Designing an antibody against a Cetobacterium HMA domain

This site on an HMA domain-containing protein from Cetobacterium poses a problem of mixed chemistry. Lysines, arginines and acidic residues lie among tryptophan, leucine and valine on a surface of strands, loops and helices. A binder must cover the greasy parts without stranding charged groups away from water or a partner.

The target sequence is: MKKTIWIKNFVSRENADNIKSVFTDIKEVDSITVDYDARTVVLKTSEVFSDAKIRELFKRANSTYEILKIE

The starting antibody Fv, with heavy and light chains each numbered sequentially, is: VH: QVQLQQPGTDLVKPGASVKLSCKASGYIDTDVFFHWVKQRPGQGLEWIGNIHLGNGVINQNEKFKNKATLTVDKSSSTAYMHLSSLTSEDSAVYYCAILQEGEEYWGQGTTLTVSS VL: DIVMTQSQKFMSTSVGDRVSVTCKASQNIKKFVAWYQQKPGQSPKALIYSASHRFSGVPDRFTGSGSGTDFTLTISDVQSEDLTEYFCEQFYSYPATFGGGTKLEIK

Computed backbone of the complex, before any changes:
Amino acid sequence: MKKTIWIKNFVSRENADNIKSVFTDIKEVDSITVDYDARTVVLKTSEVFSDAKIRELFKRANSTYEILKIE
Amino acid sequence: QVQLQQPGTDLVKPGASVKLSCKASGYIDTDVFFHWVKQRPGQGLEWIGNIHLGNGVINQNEKFKNKATLTVDKSSSTAYMHLSSLTSEDSAVYYCAILQEGEEYWGQGTTLTVSS
Amino acid sequence: DIVMTQSQKFMSTSVGDRVSVTCKASQNIKKFVAWYQQKPGQSPKALIYSASHRFSGVPDRFTGSGSGTDFTLTISDVQSEDLTEYFCEQFYSYPATFGGGTKLEIK
């Protein structure tokens, strides 16, 4: 599965890094690319993650963010 | 869907203070920001700032730092903006807005009139 | 603060026409522009985010383009309900700032 999470604002680079770290420890996550300057998170997984699951994982980050869209 | 409820009008005297409210009805996630926007008649839109519902983090336009104070009540999904030391420059429509699940929701705005 | 300039305050058009509203940023803001529609007495309605992506429910006749400093909202096949005011907004850096608006009027 591939999803692109469009971010309105990461608030800070630390917040973007904190989001990345939550996903890197999940075995079903094949890759996560956090591009602070483009304000995107590209998530590739070995199984289907619902939008609700993705939002829940974002909430586990010690982070502040505003998601525009998950597609 | 989500509706943002704002009082329609408020009339206040110069020098007074006012607390404007923005209550979300329906389901909203705690990972949203409430944004506040000012619009004076015949003028454009000014972004005042935002506040995160879940953790209270504030980002604010420096222009409004000594004018507006943003707070939230997480349990009622309500954002507040306190405006102090009111002058005629503060007469405007004040909107709140949130972005949730790819949709932007705007309140109908509160028309504040500061008049002697 | 980043200044967003909409050089045309008023533009005349007709139903069925194609019209382009422009917005210029005072510095490179990459693609971090949104476009809003506002009808008299109503709150703004978001049309476009990230320069070219439509919000849900926004008709295909609204398209956004540009990057860097020059941005355009194009309305193809203008409808009577489109004859209202349009604002650009940058959220590249705090504080967010809006253009001064462009009002589309009947020719």
């Amino acid at each position: 599965m591939k999803k692109t999470i469009w971010i309105k604002n990461f608030v800070s680079r630390e917040n973007a890094d904190n989001i990345k770290s939550v996903f890197t420890d999940i075995k079903e996550v094949d890759s996560i690319t956090v591009d602070y300057d483009a304000r995107t998170v590209v998530l590739k997984t070995s199984e289907v993650f619902s939008d609700a699951k993705i939002r829940e994982l974002f909430k586990r980050a010690n982070s502040t963010y505003e998601i525009l869209k998950i597609e | 869907q989500v509706q943002l409820q704002q009082p329609g009008t408020d009339l206040v005297k110069p020098g007074a203070s006012v607390k404007l409210s923005c209550k979300a009805s329906g389901y909203i996630d705690t990972d949203v920001f409430f944004h506040w926007v000012k619009q004076r008649p015949g003028q454009g839109l000014e972004w005042i700032g935002n506040i995160h519902l879940g953790n209270g983090v504030i980002n604010q336009n420096e222009k409004f730092k000594n004018k507006a104070t943003l707070t939230v009540d997480k349990s009622s999904s309500t954002a507040y903006m306190h405006l102090s030391s009111l002058t005629s420059e503060d007469s405007a429509v004040y909107y709140c807005a949130i972005l949730q699940e790819g949709e932007e929701y705007w309140g109908q705005g509160t028309t504040l009139t500061v008049s002697s | 603060d980043i200044v967003m300039t909409q050089s045309q305050k008023f533009m005349s058009t007709s139903v069925g026409d194609r019209v382009s509203v422009t917005c210029k940023a005072s510095q490179n803001i990459k693609k971090f522009v949104a476009w809003y529609q506002q009808k008299p007495g109503q709150s703004p309605k978001a049309l476009i985010y990230s320069a070219s992506h439509r919000f849900s429910g926004v008709p295909d006749r609204f398209t956004g383009s540009g990057s860097g400093t020059d941005f355009t909202l194009t309305i193809s096949d203008v409808q009577s309900e489109d004859l209202t005011e349009y604002f650009c907004e940058q959220f590249y850096s705090y504080p967010a700032t809006f253009g001064g608006g462009t009002k589309l009027e009947i020719k």

All structures and binding effects here are computed; none is measured. Each variant is compared with the working design, the best so far.

1. Heavy V57L with light Y49N is predicted to bind less well than the starting design. Light Y49, a framework residue, lies against target L68 and K69, whereas heavy V57 in CDR-H2 has no stable contact. The variant cannot be placed reliably, so its contacts are unknown. A small, polar asparagine may cover leucine poorly.

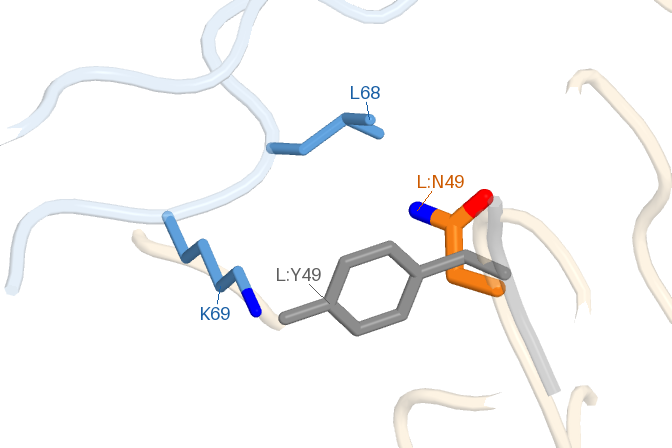
Light Y49N near target L68 and K69, with the old side chain gray, the new one orange and target residues blue. Each close-up shows one of several predicted models, with close polar atoms joined by dashes; the discussion ignores those that don't recur across predictions.

2. Heavy D29E with light Y49L renders the binder less potent in the prediction. Heavy D29 in CDR-H1 forms a salt bridge with target K59. Glutamate keeps the charge but lengthens the side chain, while leucine removes the ring beside target L68. With no dependable model of the complex, either could be responsible.

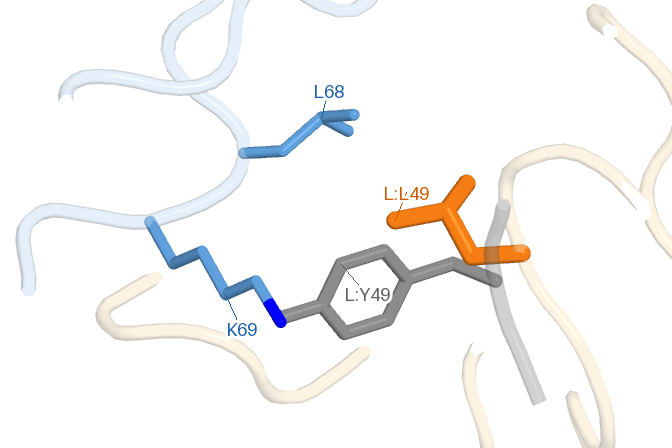
Light Y49L near target L68 and K69.

3. In this model, heavy E101R with light Y49L appears to leave binding about the same. Heavy E101 in CDR-H3 only grazes target R55; arginine touches it but brings like charges together. Light L49 keeps target L68 and loses K69. The binder shifts, and heavy T30 gains a hydrogen bond to target K59, perhaps offsetting these costs.

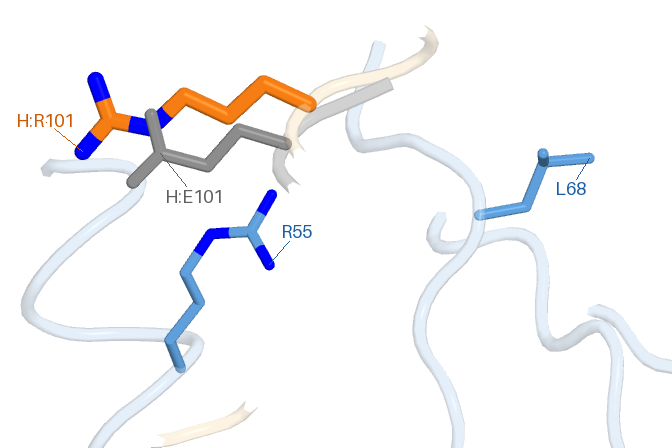
Heavy E101R with target R55 and L68.

4. For light F32L with light A96W, the prediction is better binding. In CDR-L1, leucine keeps the phenylalanine's contact with target R39 but gives up A38. In CDR-L3, tryptophan reaches target N9 where alanine made no lasting contact, plausibly filling empty space. The binder resettles, and light Y49 now touches target W6 and hydrogen-bonds to E71. Both mutations enter the working design.

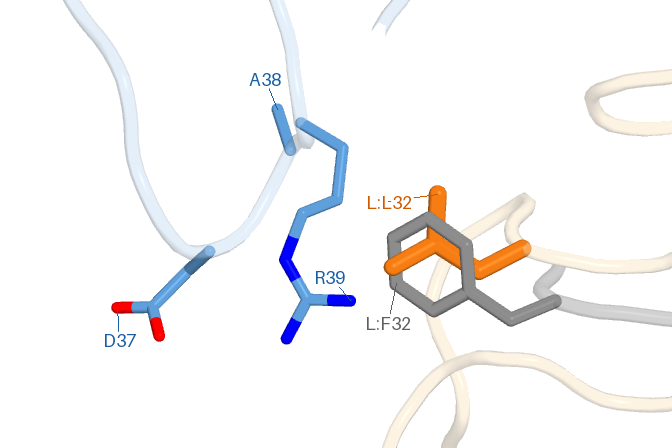
Light F32L with target D37, A38 and R39.

5. With heavy F33N and light Y92E, the variant is expected to outperform the working design. Heavy F33 in CDR-H1 rests against target T64 and E66; asparagine keeps the E66 contact and hydrogen-bonds to the T64 backbone. Light E92 in CDR-L3 retains the backbone hydrogen bond to target R39 and adds a salt bridge. Both seem better matched to polar neighbors. Light W96 also reaches target V11, and heavy D31 pairs with target K59, though the bond to target E71 goes. Both mutations are kept.

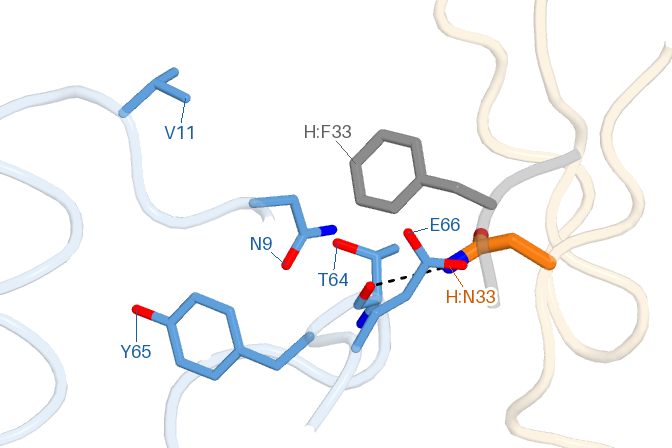
Heavy F33N with target N9, V11, T64, Y65 and E66.

6. Heavy D31F with heavy N33S makes predicted binding much weaker. Phenylalanine in CDR-H1 trades the salt bridge with target K59 for contact with F58, K59, Y65 and I67. The shorter serine loses the bond to the target T64 backbone, and heavy H52 and N55 lose theirs to target S63. The added nonpolar contact apparently cannot repay these polar losses.

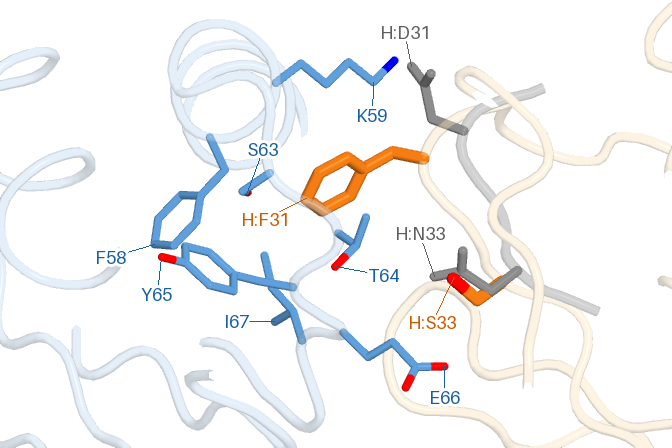
Heavy D31F and N33S with target F58, K59, S63, T64, Y65, E66 and I67.

7. Heavy H35Y with light Y49M appears to leave the modelled binder far worse. Heavy H35 in CDR-H1 hydrogen-bonds to target E66, and light Y49 spans target W6, L68 and K69. No trustworthy placement emerges. The larger tyrosine may disrupt the hydrogen bond, and flexible methionine may substitute poorly for a flat ring.

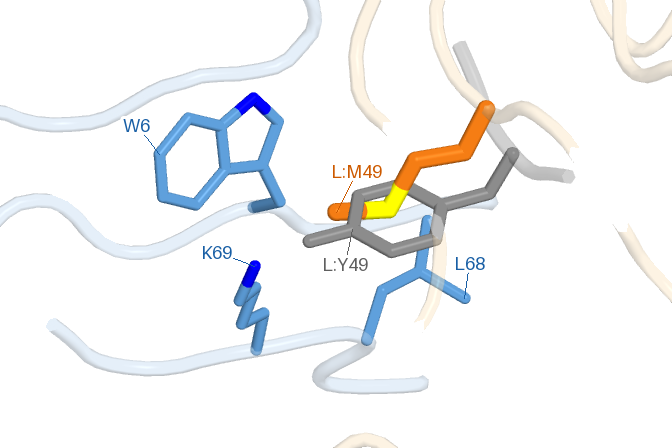
Light Y49M near target W6, L68 and K69.

8. For light E89L with light F91Y, the computed verdict is much poorer binding. These CDR-L3 residues both meet target K8: light E89 forms a salt bridge, while light F91 lies against it and target L68. The new arrangement is uncertain, but leucine cannot pair with a charge, and the added hydroxyl may lack room.

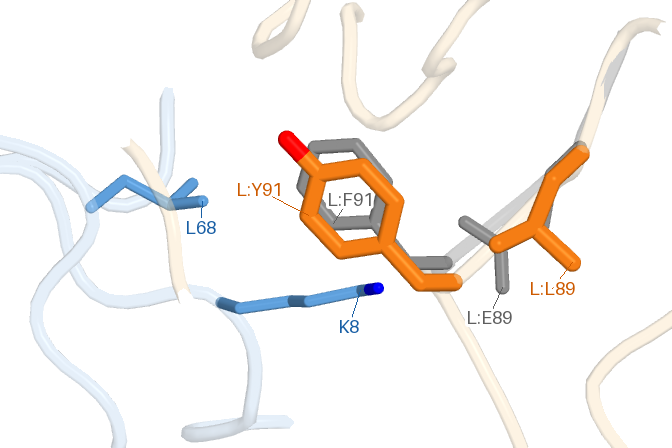
Light F91Y and E89L, laid onto the earlier design's pose, with target K8 and L68.

9. With heavy D29T and light F91I, predicted binding falls far below the working design's. Threonine loses the salt bridge to target K59. Isoleucine keeps target K8 and the backbone bond to R39 but misses L68. Heavy D31, light E89 and light E92 also lose their salt bridges, which a new one between heavy E104 and target K8 apparently cannot replace.

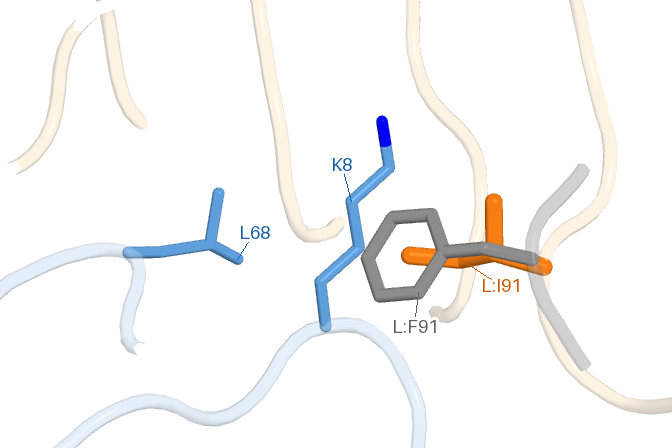
Light F91I with target K8 and L68.

10. Light H53Y with light F55Y renders the binder much less potent in the model. In CDR-L2, light Y53 meets target W6 more fully than histidine does, and light Y55 keeps the contact with target L68. Heavy D31 loses its salt bridge to target K59, while heavy E104 gains one to K8. These contacts do not explain so large a drop.

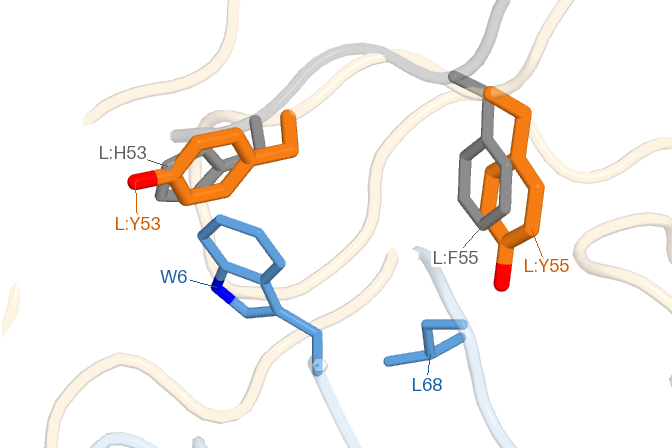
Light H53Y and F55Y with target W6 and L68.

11. In this model, heavy E101I with light W96Y appears to bind far less well. In the working design, heavy E101 touches target R55, and light W96 covers target K8, N9 and V11. The variant's position is unresolved. Isoleucine offers arginine no polar partner, and the smaller tyrosine may leave a gap.

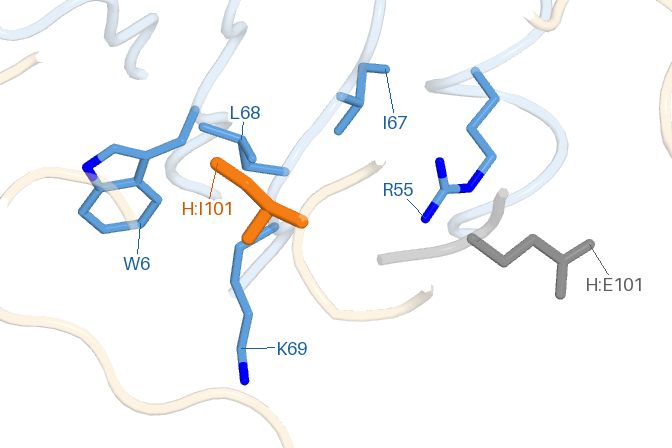
Heavy E101I, laid onto the earlier design's pose, with target W6, R55, I67, L68 and K69.

12. For light L32R with light Y49L, the prediction is much weaker binding. Light L32 rests on target R39, so arginine here could bring repulsion, though no reliable complex shows it. Light L49 again removes the ring over target W6, L68 and K69, but its presence in variant 3 cautions against blaming it alone.

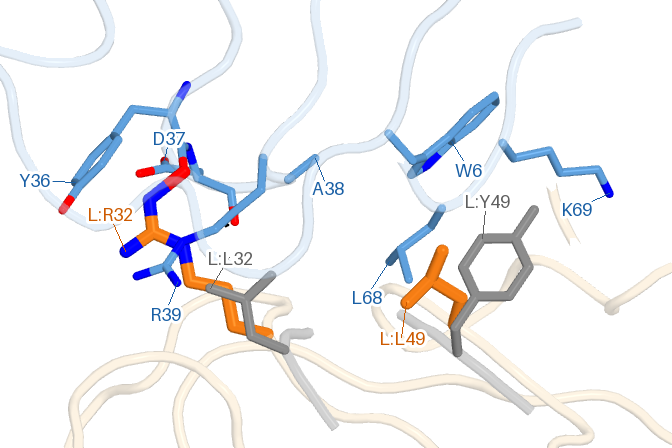
Light L32R and Y49L with target W6, Y36, D37, A38, R39, L68 and K69.

13. With light Y49F alone, the variant is predicted to outperform the working design. Phenylalanine preserves the contacts with target W6, L68 and K69, and the gain comes even though heavy D31 loses its salt bridge to target K59. The tyrosine hydroxyl, no longer bonded to target E71, may have been costly to shield from water. The mutation is carried forward.

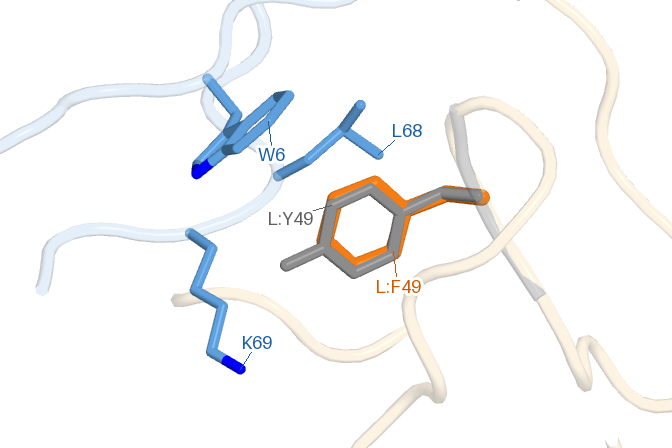
Light Y49F with target W6, L68 and K69.

14. Light F49V with light S50L sharply lowers predicted potency. Valine keeps only target L68, while leucine in CDR-L2 adds L68 to the serine's contact with target W6. Light H53 moves from target W6 to K69, and light F55 leaves target L68. Extra bulk next door seems unable to replace the ring.

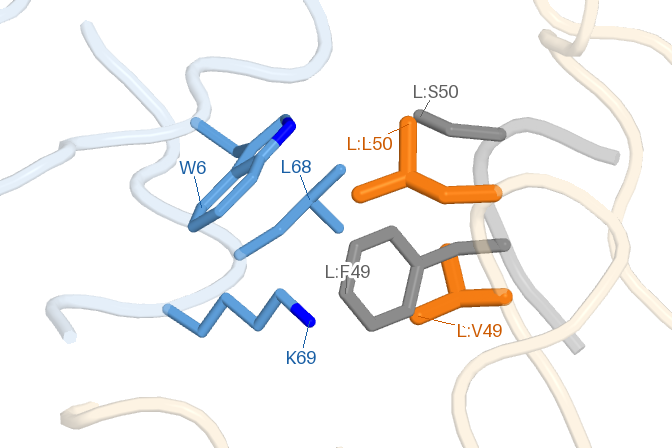
Light F49V and S50L with target W6, L68 and K69.

15. Heavy V57S with light L32Y appears to leave modelled binding far worse. Heavy position 57 just brushes target T64 either way. Tyrosine keeps target R39 and hydrogen-bonds to the backbone of Y36 and D37, but light K30 loses contact with target D37, and light W96 with target N9. The larger ring may win its bonds by displacing neighbors.

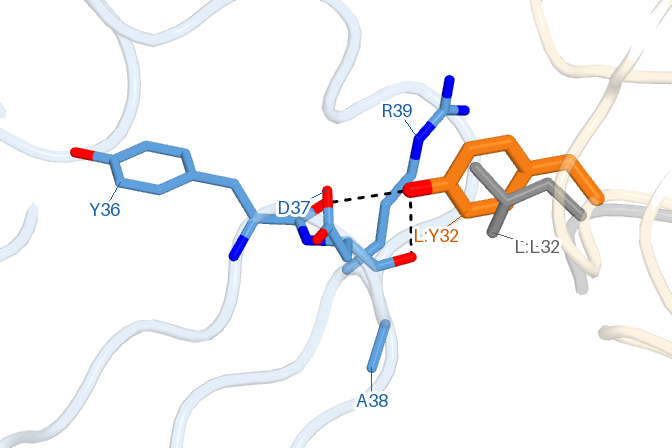
Light L32Y with target Y36, D37, A38 and R39.

16. For heavy D29P with heavy N33D, the computed verdict is weaker binding. Heavy D29 now only skims target K59, and proline loses that contact. Aspartate lacks asparagine's side-chain donor, so the bond to the target T64 backbone goes, and its charge sits near target E66, probably unfavorably. Heavy N55 also loses its bond to target S63.

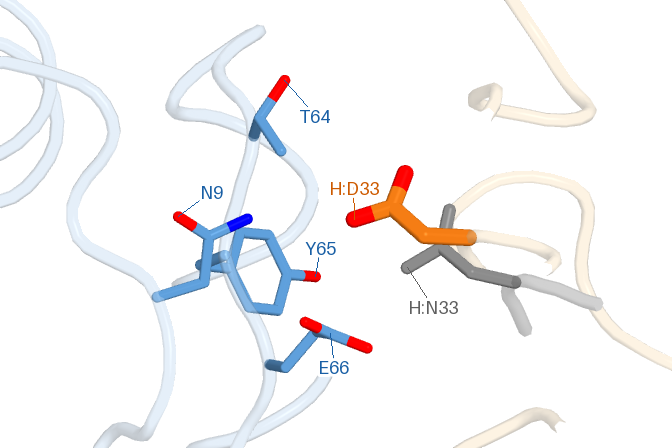
Heavy N33D with target N9, T64, Y65 and E66.

The best design is variant 13, carrying heavy F33N and light F32L, Y49F, Y92E and A96W. It has a confidently modelled interface and is predicted to bind far better than the start.

Its sequence is: VH: QVQLQQPGTDLVKPGASVKLSCKASGYIDTDVNFHWVKQRPGQGLEWIGNIHLGNGVINQNEKFKNKATLTVDKSSSTAYMHLSSLTSEDSAVYYCAILQEGEEYWGQGTTLTVSS VL: DIVMTQSQKFMSTSVGDRVSVTCKASQNIKKLVAWYQQKPGQSPKALIFSASHRFSGVPDRFTGSGSGTDFTLTISDVQSEDLTEYFCEQFESYPWTFGGGTKLEIK

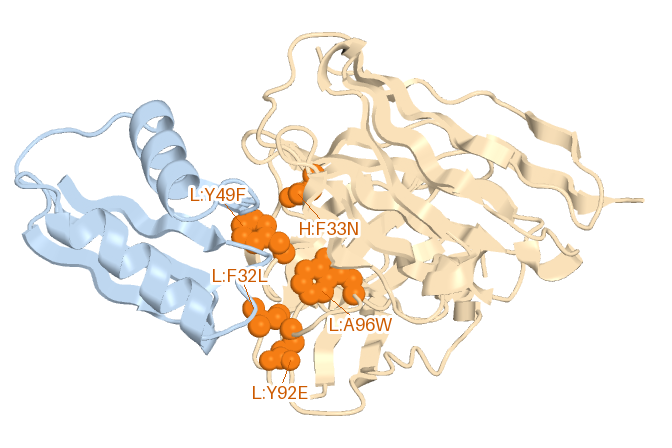
The final complex, with the target pale blue, the binder pale orange and side chains that differ from the start as orange spheres.

The predictions favor nonpolar cover for the target's strands: phenylalanine at light 49 over W6, L68 and K69, supported by light F55 and F91 on L68. They also favor a large ring at light 96 across target K8, N9 and V11, and a compact leucine at light 32 against target R39.

The polar parts appear to want matched partners: acids at light 89 and 92 for target K8 and R39, and neutral hydrogen-bonding side chains at heavy N33, H35, H52 and N55 for target S63, T64 and E66.

The models argue against an acid at heavy 33, arginine or tyrosine at light 32, and trading established polar bonds for bulk. Replacing the light 49 ring with a nonaromatic side chain never comes with a predicted gain. Only light Y49F is tested alone, so the other preferences are inferences from paired mutations.